# A nanobody against a Kouleothrix copper-binding protein

The target is a copper-binding protein from Kouleothrix, or possibly one domain of it: METEQLLVPEISCNHCVRAISDAVNALPGVQLVTVDLAGKTVRVAHDRRTDLAAIMGAINEAGYEEIAVLT

The starting binder is a 122-residue nanobody: QVQLQESGGGLVQAGGSLRLSCAASGNIYSINFMGWYRQAPGKEREFVAGIFSSGLTDYADSVKGRFTISRDNAKNTVYLQMNSLKPEDTAVYYCAVIARTRDDRSRLYLYWGQGTQVTVSS

The predicted pose of the binder on its target:
Amino acid sequence: METEQLLVPEISCNHCVRAISDAVNALPGVQLVTVDLAGKTVRVAHDRRTDLAAIMGAINEAGYEEIAVLT
Amino acid sequence: QVQLQESGGGLVQAGGSLRLSCAASGNIYSINFMGWYRQAPGKEREFVAGIFSSGLTDYADSVKGRFTISRDNAKNTVYLQMNSLKPEDTAVYYCAVIARTRDDRSRLYLYWGQGTQVTVSS
């Protein structure tokens, strides 16, 4: 079980939160997605069926290009 | 692939300054993020500062007002100006880049530098 913490500065409203949550939850092996609107962060707990590249790809496809890793 | 070349670390007295540089090279299609992380002995690697392709910057609370990140887009190089250094800033500083390569422009990958030591003596 691994946890990613990502900064996504383009998060601006609850629609963004829902879009990112839905996109990341659709990936295999995602256990929990927490999107913090105020902090503009995405926390993802996942197993080996997905990885950081796939998670960034899902956020990207939801329309959010700027992503940083916070650890 | 993408290679990162870090420079600028060293030994400095408390209150002093250092400037770190990191140049990205290789099969780069686009760079979405460039940033600095640090790891002190016995601690987890932590975010220090980053700059996005838009020019947006972000800083860890512990370095706000003391550190400034900037980039030179023509050289694919990010800089970290570190002022008012404290012994607590002692760590290995790592450059990180999130980028797309020309081989697979649909995927973002995270790349790490080898790290450069910053030592702040009291």
């Amino acid at each position: 079980m691994e946890t990613e913490q990502l900064l996504v500065p383009e998060i601006s409203c609850n629609h963004c939160v829902r879009a990112i949550s839905d996109a990341v939850n659709a990936l295999p092996g995602v256990q929990l997605v927490t999107v913090d609107l105020a902090g503009k962060t995405v926390r993802v707990a996942h197993d080996r069926r997905t990885d950081l590249a796939a998670i960034m790809g899902a956020i990207n496809e939801a329309g959010y290009e700027e992503i940083a890793v916070l650890t | 692939q993408v290679q990162l070349q870090e420079s600028g670390g060293g030994l400095v007295q408390a209150g002093g300054s250092l400037r770190l540089s990191c140049a990205a090279s290789g099969n780069i299609y686009s760079i979405n993020f460039m940033g600095w992380y640090r790891q002190a002995p016995g601690k987890e690697r932590e975010f220090v500062a980053g700059i996005f392709s838009s020019g947006l910057t972000d800083y860890a609370d512990s370095v706000k007002g003391r550190f400034t990140i900037s980039r030179d887009n023509a050289k694919n190089t990010v800089y970290l100006q570190m002022n008012s250094l404290k012994p607590e800033d002692t760590a290995v500083y790592y450059c990180a880049v999130i980028a797309r390569t020309r081989d697979d422009r649909s995927r973002l990958y995270l790349y790490w530098g080898q790290g450069t030591q910053v030592t702040v003596s009291s």

The site on the target runs along a loop from Glu65 to Leu70, flanked by helical residues Met56 and Asn60 and by a patch formed from Leu7, on a strand, and Pro9. It mixes hydrophobic surface with two adjacent glutamates, Glu65 and Glu66. The nanobody meets it with all three CDRs and with framework residues Tyr37 and Phe47.

Every structure and every verdict on binding here comes from computation, not experiment. Numbering is sequential along each chain, with no antibody scheme applied. All substitutions are in the nanobody, and each mutant is built on and compared with the baseline, the best design so far.

## CDR3 and the surface around Met56

The first mutant pairs p.Ser53Arg with p.Ile98Leu, and the predicted effect on binding is strongly unfavorable. In the baseline, Ser53 of CDR2 only grazes the target's Glu66, while Ile98 of CDR3 packs against the target's Met56 and Ala68. The mutant cannot be placed reliably on the target, so there are no new contacts to read, and this pair alone cannot say which substitution is responsible.

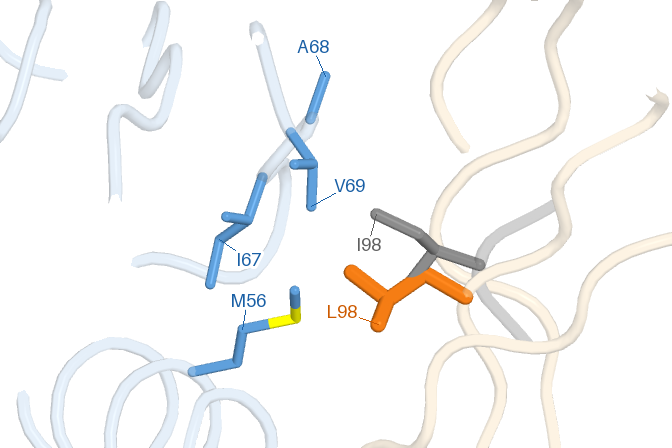
The p.Ile98Leu substitution near target Met56, Ile67, Ala68 and Val69, with the old side chain gray, the new one orange and target residues blue. Each close-up shows one of several predicted models, with close polar atoms joined by dashes; a bond that most other predictions lack is treated as absent in the text.

Following p.Arg107Tyr, the complex is predicted to be much less stable. Arg107 of CDR3 makes only glancing contact with the target's Asp51, Ala53 and Ala54, yet with tyrosine there the model finds no convincing binding mode. Such light contacts hardly explain the loss. The positive charge near Asp51 may matter, or the arginine may help shape CDR3.

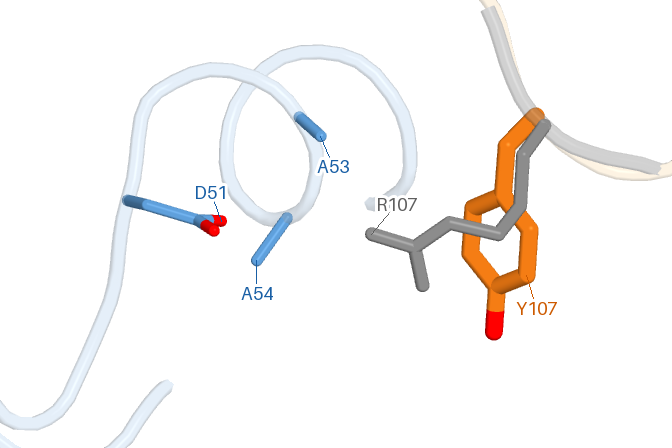
The p.Arg107Tyr mutant laid onto the baseline pose, beside target Asp51, Ala53 and Ala54.

The variant carrying only p.Ile98Leu is dropped, with far weaker predicted binding. Again the nanobody has no dependable placement, so this substitution would suffice to account for the first mutant's result. Leucine matches isoleucine in size and hydrophobicity but branches one carbon further out. I infer that side-chain shape matters where this position meets the target's Met56 and Ala68.

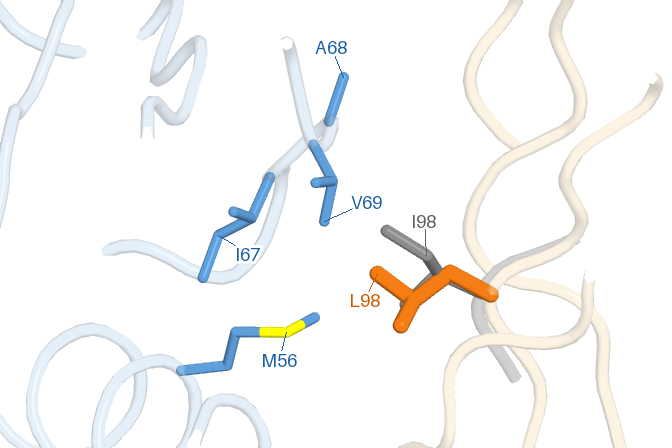
The p.Ile98Leu substitution with target Met56, Ile67, Ala68 and Val69.

## Side chains facing Ala68 and Pro9

For p.Phe52Leu, the computed effect is strongly unfavorable. Phe52 of CDR2 ties two stretches of the target together, packing on Leu7 and Pro9 as well as Glu66, Ile67 and Ala68. With leucine, no trustworthy complex emerges. A smaller, branched side chain probably cannot cover the surface that the flat ring spans.

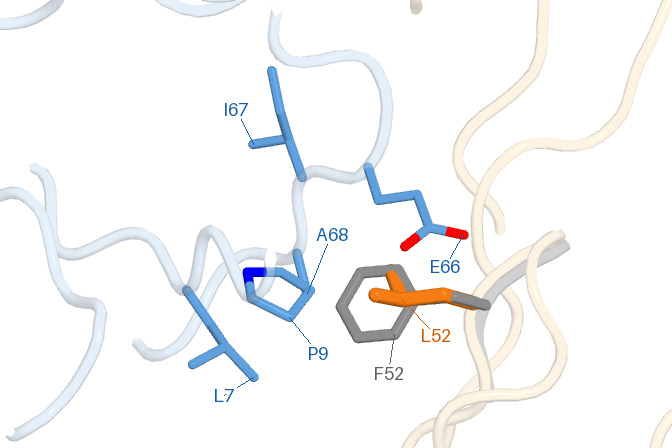
The p.Phe52Leu mutant laid onto the baseline pose, with target Leu7, Pro9, Glu66, Ile67 and Ala68.

After p.Phe33Leu and p.Tyr109Ala together, the modelled complex is far less stable. Phe33 of CDR1 normally rests on the target's Ala68, and Tyr109 of CDR3 on the target's Ala53. The mutant removes both rings, and its position on the target becomes uncertain. Either loss, or the combination, could be the cause.

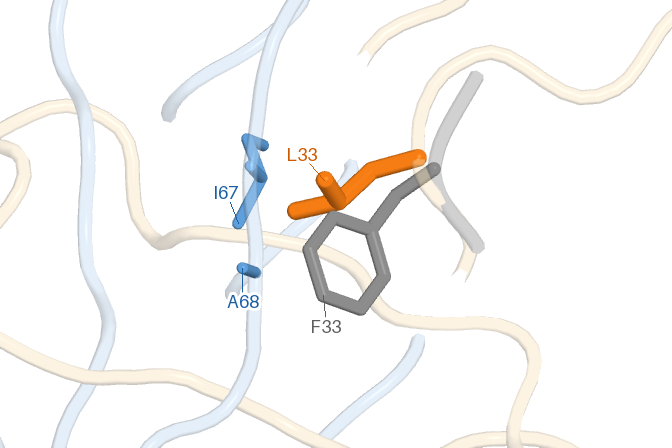
The p.Phe33Leu substitution, laid onto the baseline pose, beside target Ile67 and Ala68.

The p.Leu56Phe and p.Arg100Trp variant brings neither gain nor loss in predicted binding, so the baseline stays. Phe56 in CDR2 packs on the target's Pro9 just as leucine does. In CDR3, Trp100 gives up the arginine's hydrogen bond to the target's Asn60 and merely brushes Asn60 and Glu65. That bond looks dispensable, although the two substitutions could be offsetting each other.

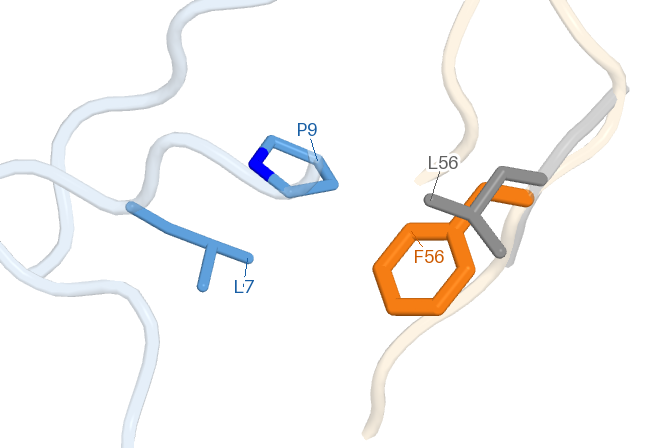
The p.Leu56Phe substitution next to target Leu7 and Pro9.

Combining p.Phe33Leu with p.Tyr109Phe is predicted to be about neutral for binding. Leu33 still packs on the target's Ala68, and Phe109 on the target's Ala53. This mutant differs from the earlier Leu33 mutant only at position 109, which points to the alanine as the trouble there. Alongside Leu33, at least, position 109 seems to need bulk but not a hydroxyl, whether for touching the target or for supporting CDR3.

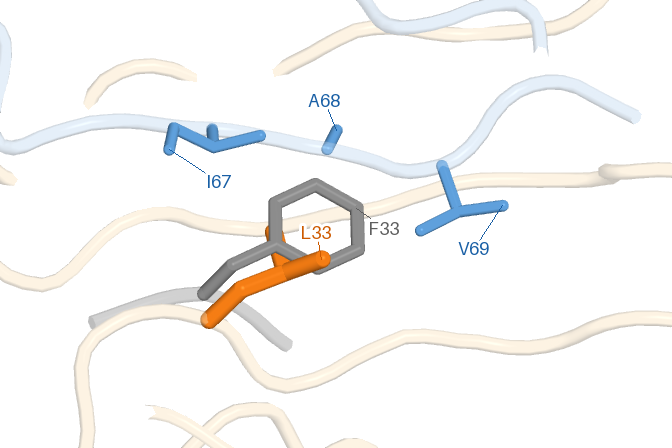
The p.Phe33Leu substitution with target Ile67, Ala68 and Val69.

## CDR2 between Leu7 and Glu66

Following p.Phe52Leu with p.Leu56Phe, the complex is predicted to be less stable. The pair swaps the ring and the leucine between two positions that both touch the target's Pro9, and no reliable pose results. The setback is milder than with p.Phe52Leu alone, but a ring at 56 apparently cannot stand in for one at 52, which also reaches the target's Glu66 to Ala68.

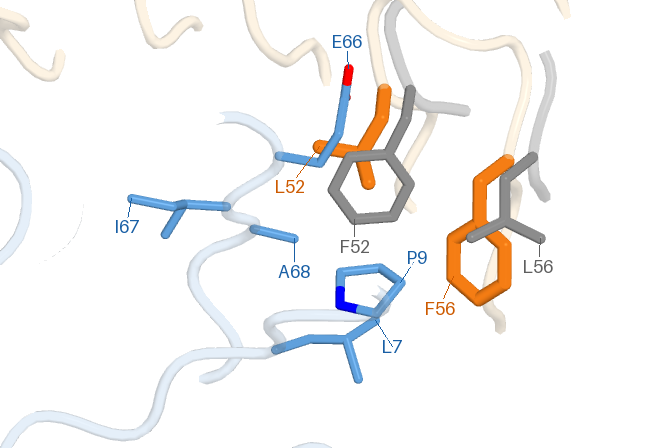
The p.Phe52Leu and p.Leu56Phe substitutions with target Leu7, Pro9, Glu66, Ile67 and Ala68.

The p.Phe52Tyr variant is dropped, as it is expected to bind much worse. It keeps the ring and adds only a hydroxyl, yet the model can no longer settle on a placement. Aromatic character is therefore not enough. The space between the target's Leu7, Pro9 and Ile67 may offer the hydroxyl neither room nor a hydrogen-bond partner.

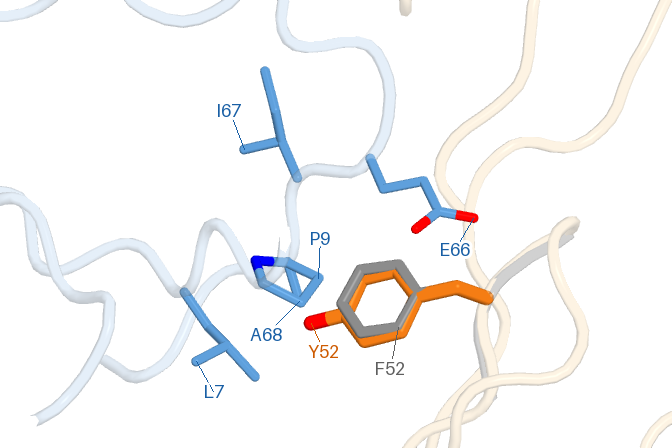
The p.Phe52Tyr mutant laid onto the baseline pose, with target Leu7, Pro9, Glu66, Ile67 and Ala68.

For p.Phe52Gln with p.Leu110Ile, the predicted effect is strongly unfavorable. Glutamine puts a flexible, polar amide where the ring packs on largely nonpolar surface, while isoleucine reshapes a CDR3 side chain that rests on the target's Leu52. No credible complex is obtained. The earlier mutants make position 52 the natural suspect, but the share of p.Leu110Ile is unknown.

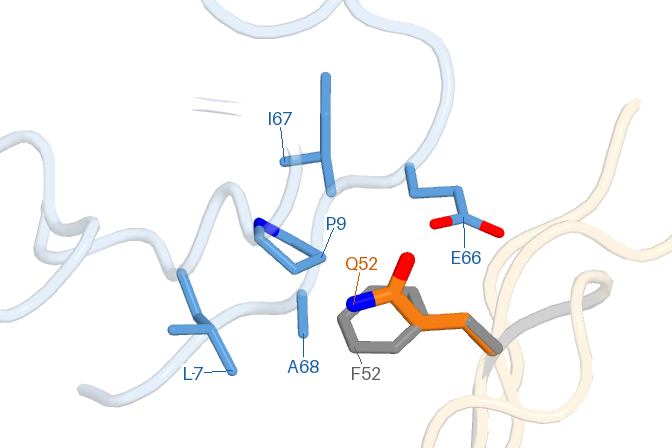
The p.Phe52Gln substitution, laid onto the baseline pose, with target Leu7, Pro9, Glu66, Ile67 and Ala68.

With p.Phe52Ile and p.Ser54His, the computed complex is much less stable. Ser54 hydrogen-bonds to the target's Glu66, through backbone as well as side chain, and a bulky histidine might disturb that arrangement. Isoleucine, like leucine, lacks the breadth of the Phe52 ring. The mutant has no well-defined binding mode, and the two effects cannot be separated.

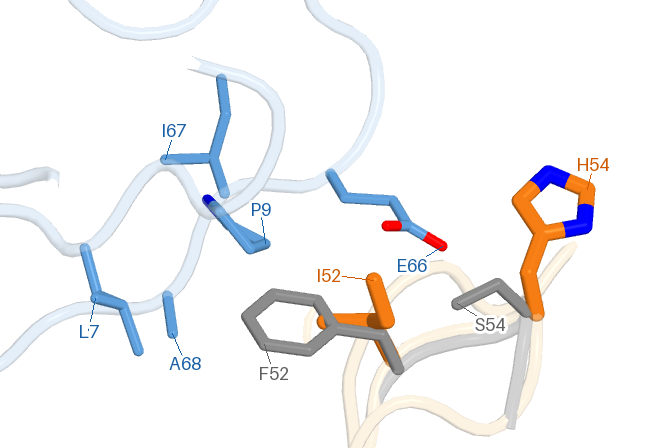
The p.Phe52Ile and p.Ser54His mutant laid onto the baseline pose, with target Leu7, Pro9, Glu66, Ile67 and Ala68.

The p.Ser53Arg and p.Asp58Arg variant is a keeper, predicted to bind far better, and it becomes the baseline. Its contacts hardly explain this: Arg53 grazes the target's Glu66 as serine did, and Arg58 packs on the target's Leu7 as aspartate did. CDR2 does become considerably more positive, which may suit the nearby glutamates, and arginine's long aliphatic stem is a plausible partner for a leucine. Neither substitution is tested alone, so the credit belongs to the pair.

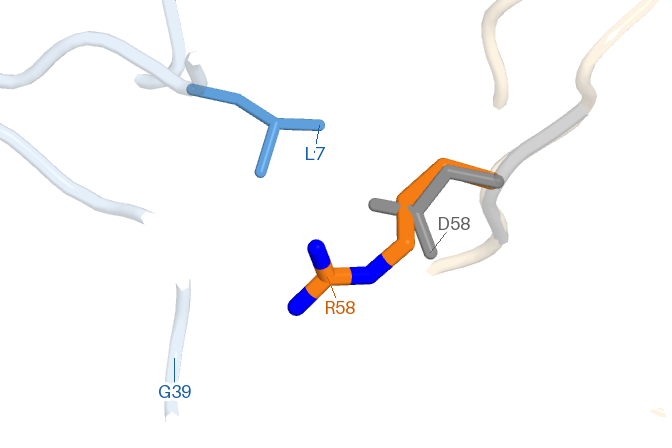
The p.Asp58Arg substitution beside target Leu7 and Gly39.

## Position 98 between helix and loop

On the baseline with both new arginines, p.Ile98Leu is predicted to be strongly unfavorable. This time the contacts can be read: Leu98 keeps the target's Met56 but loses Ala68. It seems to give up its hold on the target's loop and get nothing in exchange, and the altered CDR2 does not make that acceptable.

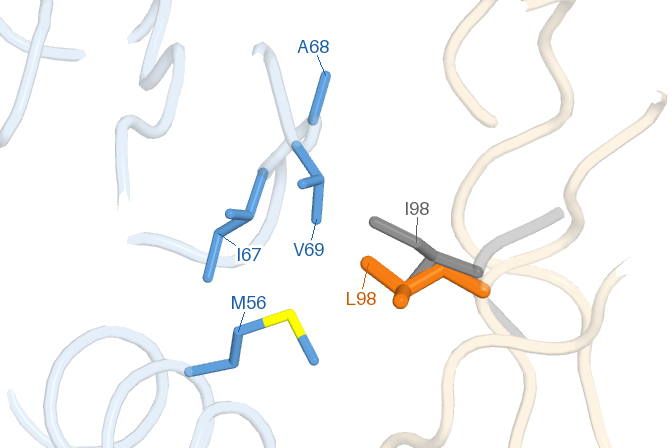
The p.Ile98Leu substitution on the arginine-bearing baseline, with target Met56, Ile67, Ala68 and Val69.

Following p.Ile98Tyr, the complex is predicted to be more stable, and this mutant becomes the baseline. Tyr98 also leaves the target's Ala68, but it keeps Met56, packs on Ile67 and hydrogen-bonds to Asn60. Unlike leucine, then, it still links helix to loop, which is my reading of the gain.

The surroundings adjust as well. The nanobody's Leu108 now packs on the target's Glu65. Its Arg100 loses the hydrogen bond to target Asn60, Ser54 loses its side-chain bond to target Glu66, and Tyr109 lifts off target Ala53. Those particular contacts are evidently expendable in this setting.

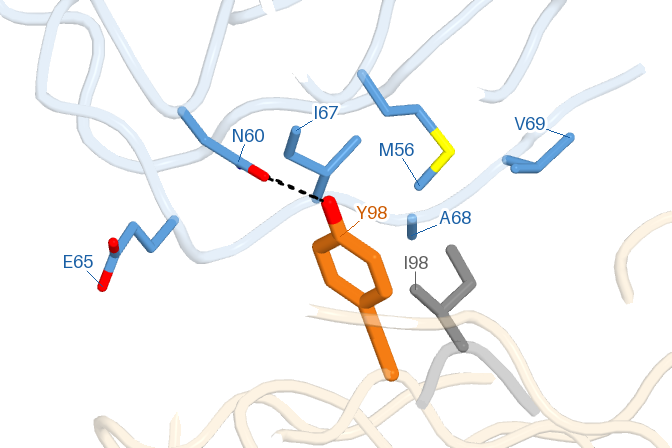
The p.Ile98Tyr substitution with target Met56, Asn60, Glu65, Ile67, Ala68 and Val69.

## Around Glu65 and Glu66

The p.Asn32His and p.Arg105Glu variant shows no real gain or loss in predicted binding and is not carried forward. Asn32 of CDR1 packs on the target's Glu65 and hydrogen-bonds to its backbone, whereas histidine keeps only the packing. Position 105 in CDR3 has no lasting contact with the target as either residue, which may be why the charge reversal appears to be tolerated.

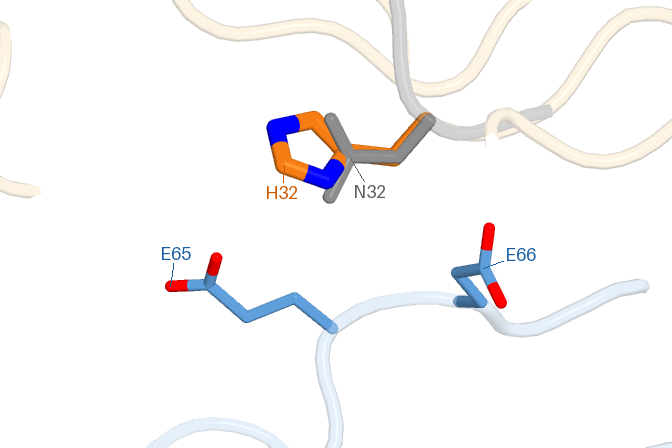
The p.Asn32His substitution beside target Glu65 and Glu66.

For p.Phe52Pro with p.Leu56Glu, the modelled effect is strongly unfavorable, and the nanobody again lacks a reliable placement. Proline removes the ring that spans the target's Leu7, Pro9 and Glu66 to Ala68, and it constrains the CDR2 backbone. Glutamate puts a charge where leucine packs on the target's Pro9. Either could plausibly do the damage.

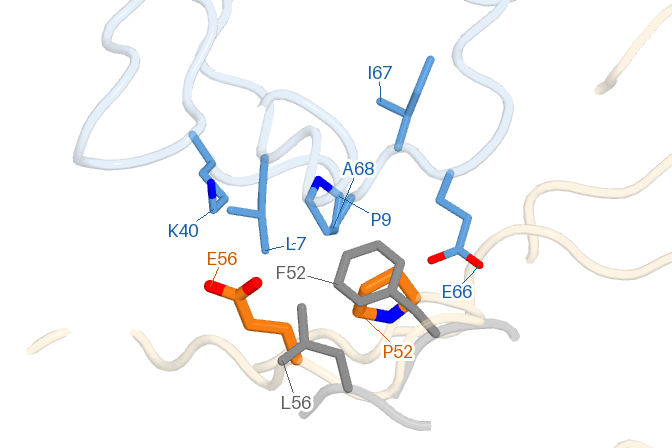
The p.Phe52Pro and p.Leu56Glu substitutions with target Leu7, Pro9, Lys40, Glu66, Ile67 and Ala68.

## The whole complex

The best design carries p.Ser53Arg, p.Asp58Arg and p.Ile98Tyr: QVQLQESGGGLVQAGGSLRLSCAASGNIYSINFMGWYRQAPGKEREFVAGIFRSGLTRYADSVKGRFTISRDNAKNTVYLQMNSLKPEDTAVYYCAVYARTRDDRSRLYLYWGQGTQVTVSS

It is predicted to bind far better than the starting nanobody, and its interface is modelled with confidence. In this model Arg100 forms a salt bridge with the target's Glu65, and Arg53 and Ser54 both make backbone hydrogen bonds with the target's Glu66. The framework keeps its original grip, with Tyr37 packing on target Val69 and bonding to its backbone, and Phe47 resting on target Leu70.

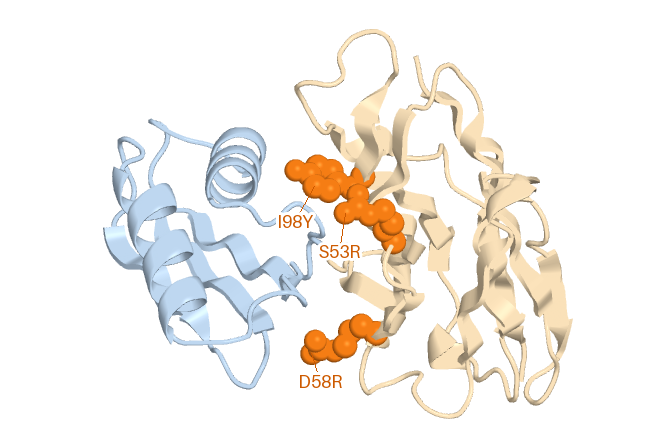
The whole final complex, with the target pale blue, the nanobody pale orange and the side chains that differ from the start as orange spheres.

## What this target wants

The predictions favor phenylalanine at binder position 52, spanning the target's Leu7, Pro9 and Glu66 to Ala68. Every mutant that replaces it fares worse, even with tyrosine. At binder position 98 they favor a side chain that links the target's helix to its loop: isoleucine serves, tyrosine does better and reaches Asn60, and leucine is to be avoided. They also favor arginines at 53 and 58 as a pair, possibly for charge complementarity.

There is more latitude elsewhere on the binder, though the evidence comes from paired substitutions. Leucine or phenylalanine appears acceptable at 33 and 56, and positions 32, 100 and 105 each tolerate the change tried. The predictions favor keeping a ring at 109 and arginine at 107, despite their modest contacts. Framework Tyr37 and Phe47 remain untested, but they hold the target's Val69 and Leu70 in both the starting and final models.